A lysine on a strand, long and positively charged among glycine-rich loops, is the landmark of this site on late endosomal/lysosomal adaptor and MAPK and MTOR activator 5 from Mucorales. The binder is a 124-residue nanobody. All structures and outcomes here are computed predictions, plausible but unverified by measurement.

Target sequence: METELNTTLDNIAGKDGVKGVLIADTAGLCLGSRGIASPESAPFITSVASASRSLQQEPSETDPTITIDYGNSKVIIRNHTGFALAVYF

Starting nanobody: DVQLVESGGGLVQPGGSLRLSCAASGFTSSIKFMSWFRQAPGKEREFIGAIYWKDGDTYYAVSEKGRFTISRDNSKNTLYLQMNSLRPEDTAVYYCAALLRYFNIIYSDDYDYWGQGTLVTVSS

This is the structural model for those sequences.
Amino acid sequence: METELNTTLDNIAGKDGVKGVLIADTAGLCLGSRGIASPESAPFITSVASASRSLQQEPSETDPTITIDYGNSKVIIRNHTGFALAVYF
Amino acid sequence: DVQLVESGGGLVQPGGSLRLSCAASGFTSSIKFMSWFRQAPGKEREFIGAIYWKDGDTYYAVSEKGRFTISRDNSKNTLYLQMNSLRPEDTAVYYCAALLRYFNIIYSDDYDYWGQGTLVTVSS
Repeated sequence: METELNTTLDNIAGKDGVKGVLIADTAGLCLGSRGIASPESAPFITSVASASRSLQQEPSETDPTITIDYGNSKVIIRNHTGFALAVYF
Repeated sequence: DVQLVESGGGLVQPGGSLRLSCAASGFTSSIKFMSWFRQAPGKEREFIGAIYWKDGDTYYAVSEKGRFTISRDNSKNTLYLQMNSLRPEDTAVYYCAALLRYFNIIYSDDYDYWGQGTLVTVSS
């Protein structure tokens, strides 16, 4: 479980252009991070992921992917069952 | 192997400025981040900031208040730390470090290579 989490973090962090990765649980706890991702951001990542689900129009829709684009950088946040994944570019 | 050599430390009065240098040599092509840390007497090593070696973007500790600037000279493989408005609380050994792996930039234990450190003393 922890080994699979670390493997996932390492695989994502190794992709071209990725500067950071963070996984947060539904309570806002950082489960793991790489690169520039601050562990202290986990509650905010969780909050954004949770809020995005409230915009769902259809009960059967897949969970949303959120892109926050700052121009020179961006954060992509994806919902999963039990956690949120943030990838920093 | 990567070798890191810091220079530029010394005694400075409060309110003064210093620029630290870190020369990197060896197999530097694999470096993902170069970073500055400091360690005050009796304290744990503290992250100051990092530069992403590929594009030169800089990242600072959340607690950093904007008095320090990290830069590089890519042609000389040299990392810099410009420190302004120095205070006695800034007295510490300053270290340059290189991160070649995918670990988080704030955790000193995960860095692959370290310099010897350069002492900065801020005192009247």

Numbering runs sequentially along each chain, without an antibody scheme.

## Variant 1: positions 52 and 107

The nanobody takes two substitutions, tyrosine 52 to valine in CDR2 and tyrosine 107 to glutamine in CDR3. The start has no reliable placement on the target, so neither tyrosine has assignable contacts. With both in place, predicted binding is weaker than for the start. The variant is also poorly placed, leaving the loss unexplained.

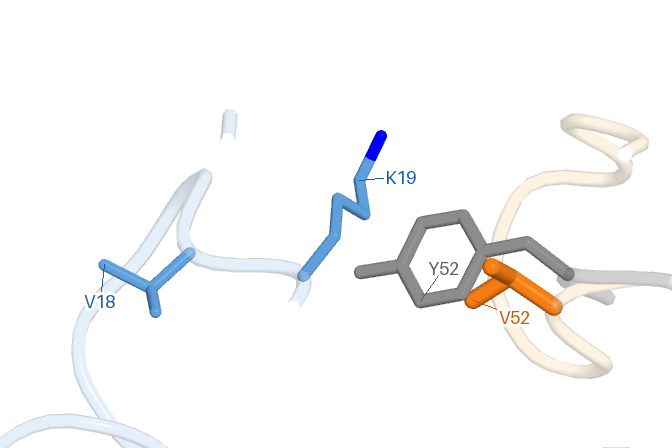
Tyrosine 52 to valine near target Val18 and Lys19, with the old side chain gray, the new one orange and target residues blue. These views use one predicted model apiece and draw its polar contacts as dashes; the description keeps to bonds found in a majority of the models.

## Variant 2: positions 33 and 104

Again from the start, phenylalanine 33 goes to tyrosine in CDR1 and asparagine 104 to glycine in CDR3. With this pair, the binder's modelled hold loosens. No dependable pose shows whether the added hydroxyl or the missing amide is responsible.

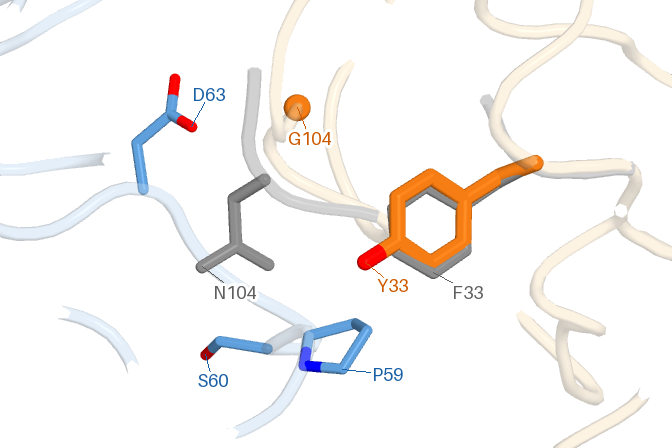
Phenylalanine 33 to tyrosine and asparagine 104 to glycine, with the old binder laid onto the new pose near target Pro59, Ser60 and Asp63.

## Variant 3: positions 102 and 105

Both substitutions lie in CDR3: tyrosine 102 to isoleucine and isoleucine 105 to proline. Computed binding afterwards is worse than that of the start. Proline removes a backbone hydrogen-bond donor, but the placement is too uncertain to blame that.

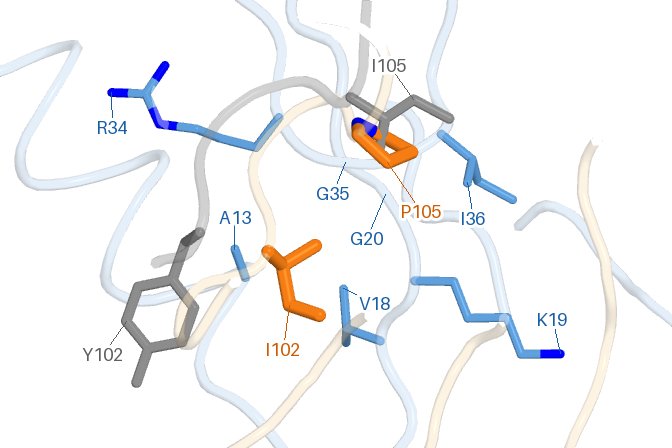
Tyrosine 102 to isoleucine and isoleucine 105 to proline, near target Ala13, Lys19, Arg34, Gly35 and Ile36.

## Variant 4: position 107

Changing tyrosine 107 to arginine trades an aromatic ring for a flexible cation. With arginine in place, binding is predicted to be weaker than for the start. The complex remains ill defined and offers no reason.

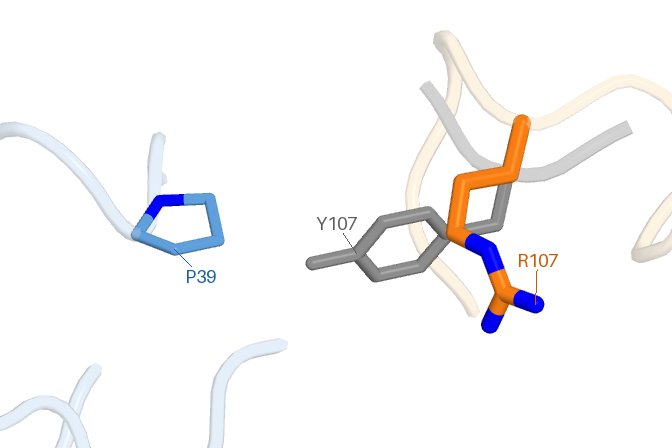
Tyrosine 107 to arginine, beside target Pro39.

## Variant 5: positions 59 and 103

Tyrosine 59 goes to phenylalanine in CDR2 and phenylalanine 103 to serine in CDR3, both without known partners. With these, the predicted hold tightens, and this becomes the best design so far.

There is now a credible pose. Binder Phe59 rests against target Ile36, and the backbone of Ser103 hydrogen-bonds to that of target Gly35. Losing the hydroxyl may suit the nonpolar isoleucine, while a smaller residue at 103 may let the main chains meet, but the effects cannot be separated.

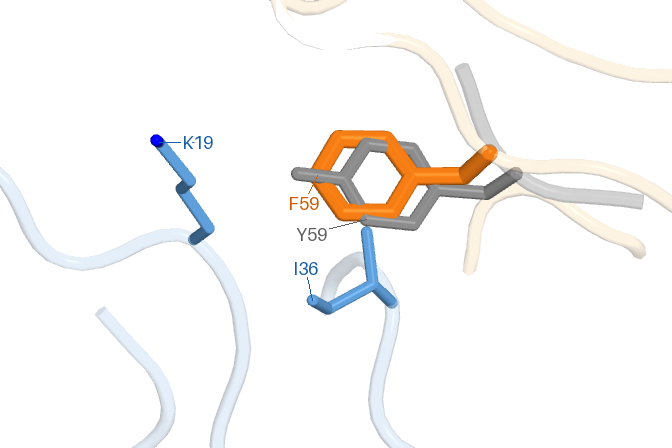
Tyrosine 59 to phenylalanine, beside target Lys19 and Ile36.

## Variant 6: positions 59 and 104

Phenylalanine 59, lying on target Ile36, goes to serine. Asparagine 104, which hydrogen-bonds to target Ser33 and the Ala37 backbone, goes to aspartate. Expected binding afterwards is far worse than that of the best design so far, and the pose becomes uncertain. Serine probably leaves the isoleucine uncovered, and aspartate cannot donate hydrogen bonds as an amide does. Either could be costly.

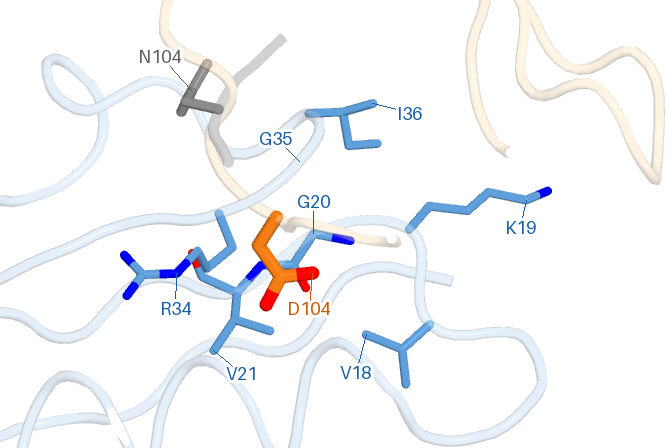
Asparagine 104 to aspartate, with the variant laid onto the earlier pose near target Arg34, Gly35 and Ile36.

## Variant 7: position 59

Phenylalanine 59 to leucine, alone, swaps the ring on target Ile36 for a branched aliphatic group. With leucine in place, modelled binding is much weaker than for the best design so far. No trustworthy pose remains. Hydrophobicity alone seems insufficient, and the ring's reach or flat face probably matters.

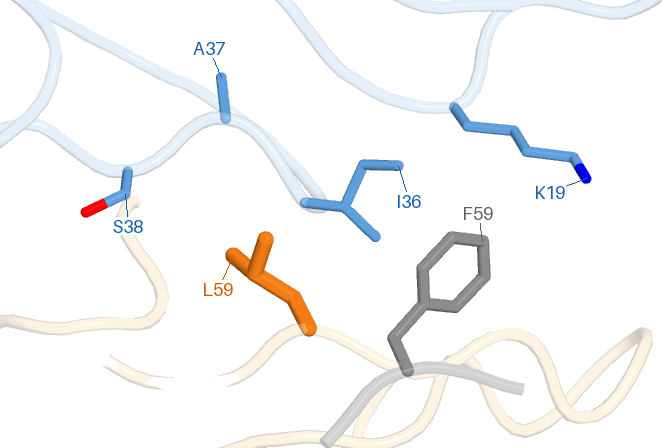
Phenylalanine 59 to leucine, with target Lys19, Ile36, Ala37 and Ser38.

## Variant 8: position 102

Tyrosine 102 goes to tryptophan. The tyrosine lies against Asp10, Ala13 and Gly14 on a target helix, and its backbone hydrogen-bonds to target Arg34. With tryptophan, the computed hold loosens. The binder loses its defined placement, perhaps because the larger indole fits poorly against the helix.

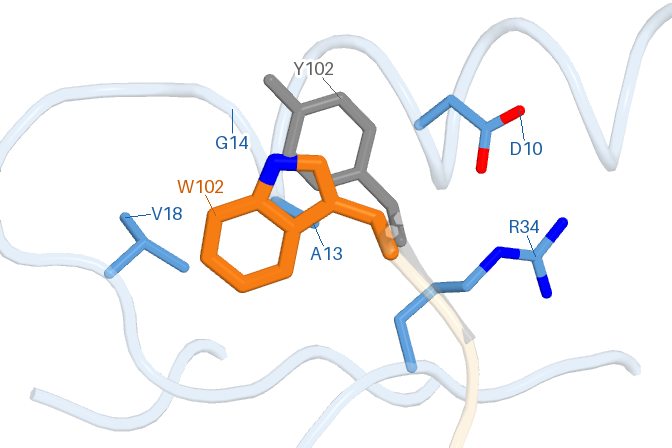
Tyrosine 102 to tryptophan, among target Asp10, Ala13, Gly14 and Arg34.

## Variant 9: positions 103 and 105

Serine 103 goes to glycine and isoleucine 105 to valine. Both old residues pair their backbones with target Gly35, and the isoleucine also leans on Gly35 and Ile36. Predicted binding after this trimming is better than that of the best design so far, and both substitutions are carried forward.

The new residues keep those contacts. Elsewhere, binder Lys32 gains a hydrogen bond to the target Ala13 backbone, and Asn104 meets target Arg34. Smaller side chains may let CDR3 settle more comfortably, though neither substitution can take sole credit.

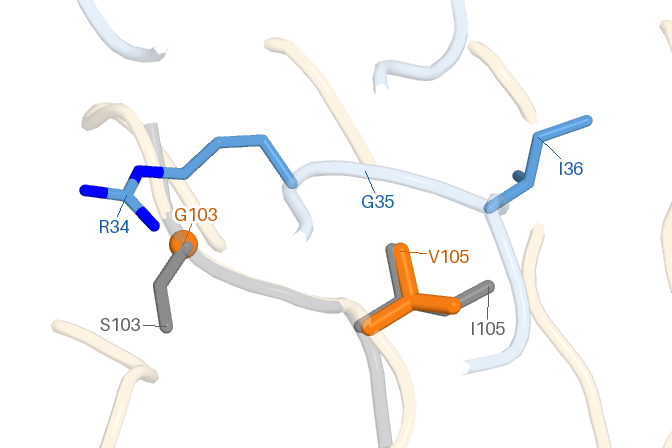
Serine 103 to glycine and isoleucine 105 to valine, along target Arg34, Gly35 and Ile36.

## Variant 10: positions 55 and 106

Aspartate 55 in CDR2, salt-bridged to target Lys19, goes to arginine. Isoleucine 106 in CDR3, touching target Pro39, goes to leucine. With these, the expected hold loosens sharply, and the pose is no longer reliable. A positive charge facing the lysine is the likely culprit, although altered branching against the proline could contribute.

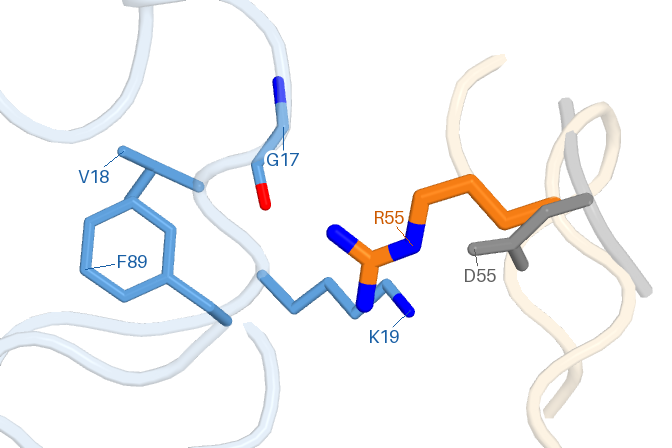
Aspartate 55 to arginine, with the variant laid onto the earlier pose near target Gly17, Lys19 and Phe89.

## Variant 11: position 55

Aspartate 55 to glutamate keeps the charge that pairs with target Lys19 and adds a methylene. Modelled binding afterwards is far worse than that of the best design so far. The nanobody has no settled placement. Charge is apparently not enough, and the carboxylate may need aspartate's shorter reach.

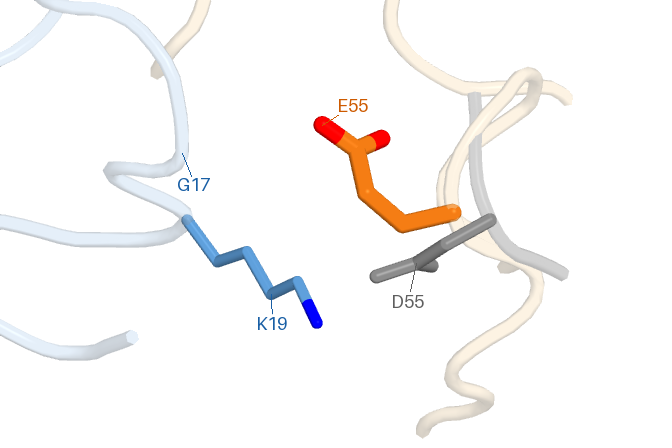
Aspartate 55 to glutamate, with the variant laid onto the earlier pose beside target Gly17 and Lys19.

## Variant 12: positions 55 and 59

Aspartate 55, the partner of target Lys19, goes to asparagine. Phenylalanine 59, now touching both Lys19 and Ile36, returns to tyrosine. With both in place, computed binding is much weaker than for the best design so far, and no convincing pose emerges. Neutralizing the acid would remove its salt bridge, and the hydroxyl may disturb the ring's packing, but their shares are unknown.

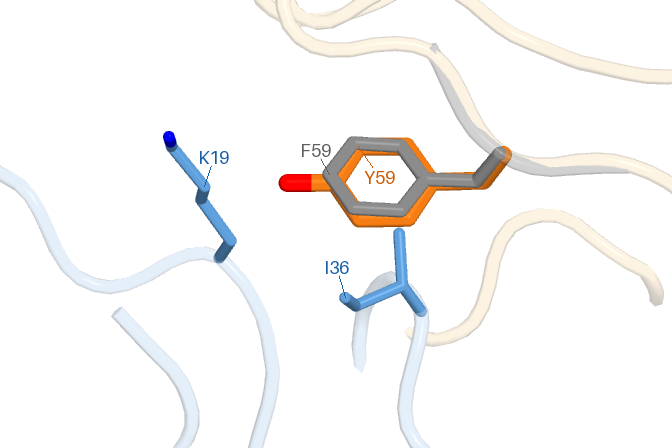
Phenylalanine 59 to tyrosine, with the variant laid onto the earlier pose beside target Lys19 and Ile36.

## Variant 13: position 101

Arginine 101 in CDR3, which makes no lasting contact with the target, goes to proline. With proline, the predicted hold tightens greatly, and the substitution is kept.

Pro101 sits against Ala13 and Gly14 of the target helix. Binder Lys32 adds a hydrogen bond to the target Lys15 backbone, Lys54 reaches target Asp16, and Tyr107 meets target Pro39. The compact ring probably suits the small helix residues, and its restricted backbone may steady CDR3, which would account for gains so widely spread.

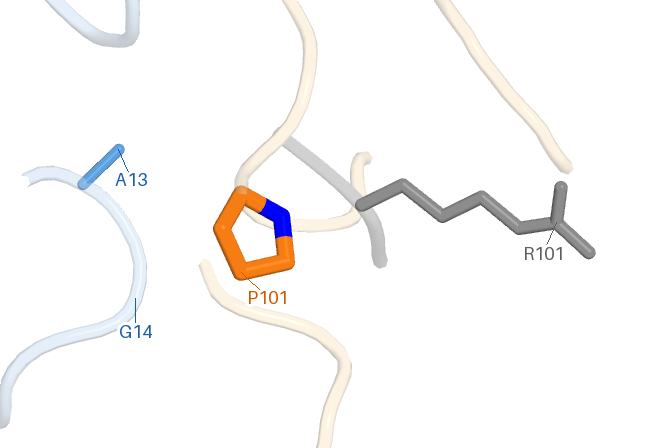
Arginine 101 to proline, against target Ala13 and Gly14.

## Variant 14: positions 32 and 104

Lysine 32 in CDR1 goes to tyrosine and asparagine 104 to leucine. The lysine hydrogen-bonds to the target backbone at Ala13, Lys15 and Val18, and the asparagine to target Ser33 and Ala37. Expected binding afterwards is worse than that of the best design so far.

Tyr32 touches target Ala13 and Gly35 and bonds to the backbone of Val18, Lys19 and Gly20. Leu104 lies on target Ser33, Arg34 and Pro39 without hydrogen bonding. Meanwhile binder Phe33, Lys54 and Tyr107 lose their packing against target Gly35, Asp16 and Pro39, respectively. The new contacts seem to come at the expense of the wider fit.

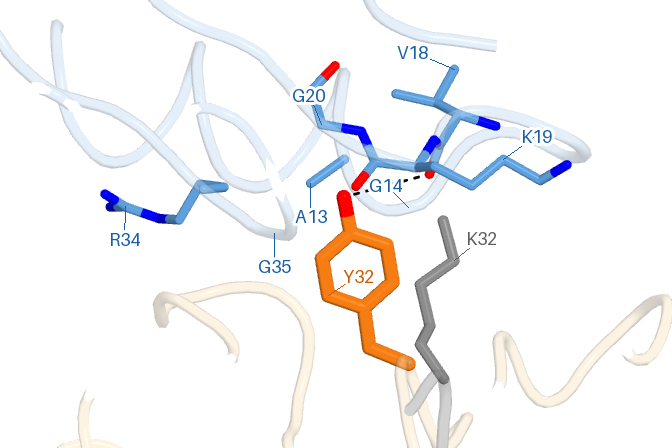
Lysine 32 to tyrosine, among target Ala13, Val18, Lys19, Gly20 and Gly35.

## Variant 15: positions 102 and 107

Tyrosine 102, contacting target Asp10 and Arg34, goes to phenylalanine, and tyrosine 107, resting on target Pro39, goes to isoleucine. With both in place, predicted binding is weaker than for the best design so far. Phe102 preserves the old contacts, whereas Ile107 has no consistent partner. That suggests the lost packing of ring on proline matters, although the hydroxyl at 102 may too.

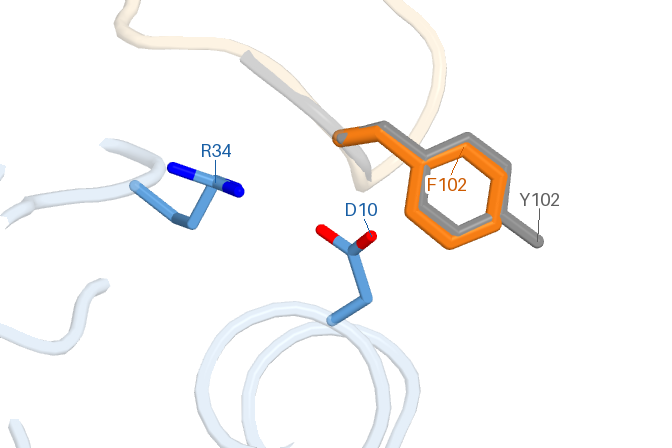
Tyrosine 102 to phenylalanine, with target Asp10 and Arg34.

## Variant 16: positions 102 and 105

Tyrosine 102, at target Asp10 and Arg34, goes to threonine. Valine 105, backbone-paired with target Gly35 and nestled against Gly35 and Ile36, goes to glutamine. With these, the modelled hold loosens severely.

Thr102 still touches Asp10 but loses the bond to Arg34. Gln105 leaves Gly35 and Ile36 for target Ser33 and Pro39, hydrogen-bonding to the serine, and binder Phe59 comes off target Lys19. The new bond is probably poor compensation for the lost backbone pairing.

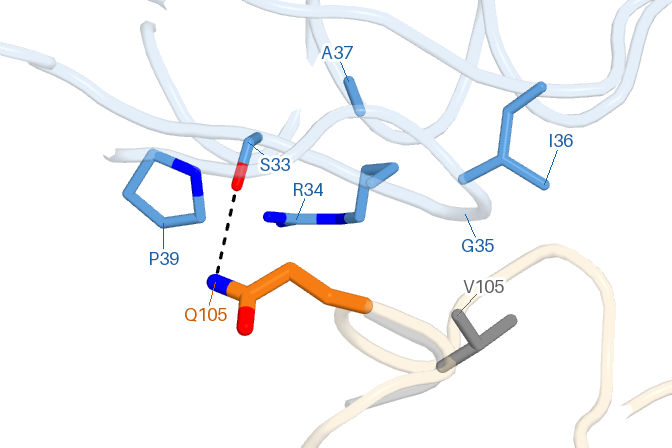
Valine 105 to glutamine, with target Ser33, Gly35, Ile36 and Pro39.

## Variant 17: positions 33 and 52

Phenylalanine 33 goes to leucine and tyrosine 52 to arginine. Both rings flank target Lys19. Phe33 also covers target Gly35 and Ile36, while Tyr52 hydrogen-bonds to the target Gly17 backbone. Computed binding afterwards is far worse than that of the best design so far, with no dependable pose. The pair plausibly strips aromatic cover from the lysine while placing a like charge beside it.

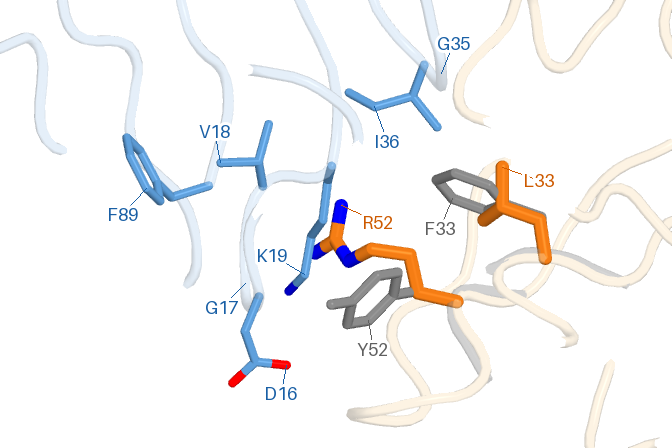
Phenylalanine 33 to leucine and tyrosine 52 to arginine, with the variant laid onto the earlier pose near target Gly17, Lys19, Gly35 and Ile36.

## The resulting design

Variant 13 is the best overall, with a confidently modelled interface and far better predicted binding than the start. It carries tyrosine 59 to phenylalanine, arginine 101 to proline, phenylalanine 103 to glycine and isoleucine 105 to valine.

Final sequence: DVQLVESGGGLVQPGGSLRLSCAASGFTSSIKFMSWFRQAPGKEREFIGAIYWKDGDTFYAVSEKGRFTISRDNSKNTLYLQMNSLRPEDTAVYYCAALLPYGNVIYSDDYDYWGQGTLVTVSS

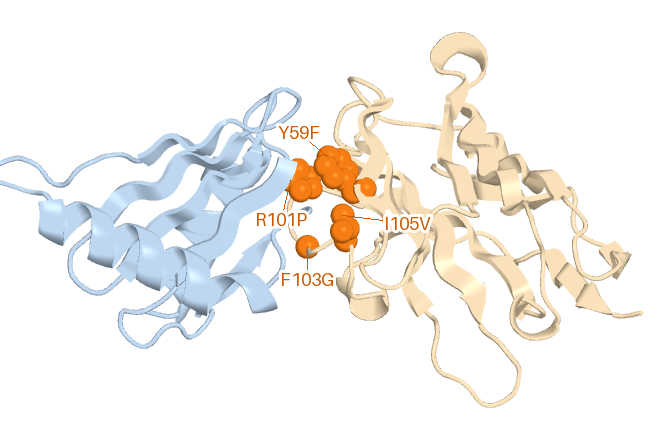
The whole final complex, with the target pale blue, the binder pale orange and side chains that differ from the start as orange spheres.

## What the target wants

The predictions favor surrounding target Lys19 with rings and acids. Binder Phe33, Tyr52 and Phe59 lie against it, the phenylalanines also covering target Ile36, while Asp55 and Asp57 pair with its charge. Nearby, binder Lys54 forms a salt bridge with target Asp16, and Lys32 bonds to the target backbone.

In CDR3 they favor proline at 101 against the helix, tyrosine at 102, and compact Gly103 and Val105 pairing with the backbone of target Gly35. Asn104 supplies an amide for target Ser33 and Ala37, and Ile106 and Tyr107 cover target Pro39.

The clearest things to avoid, each tested alone, are glutamate at 55, leucine at 59, tryptophan at 102 and arginine at 101 or 107. Paired substitutions argue less directly against positive charge beside target Lys19, bulk at 103, proline or glutamine at 105, and replacing Asn104. Around the lysine especially, the models ask for the right length and shape as well as the right chemistry.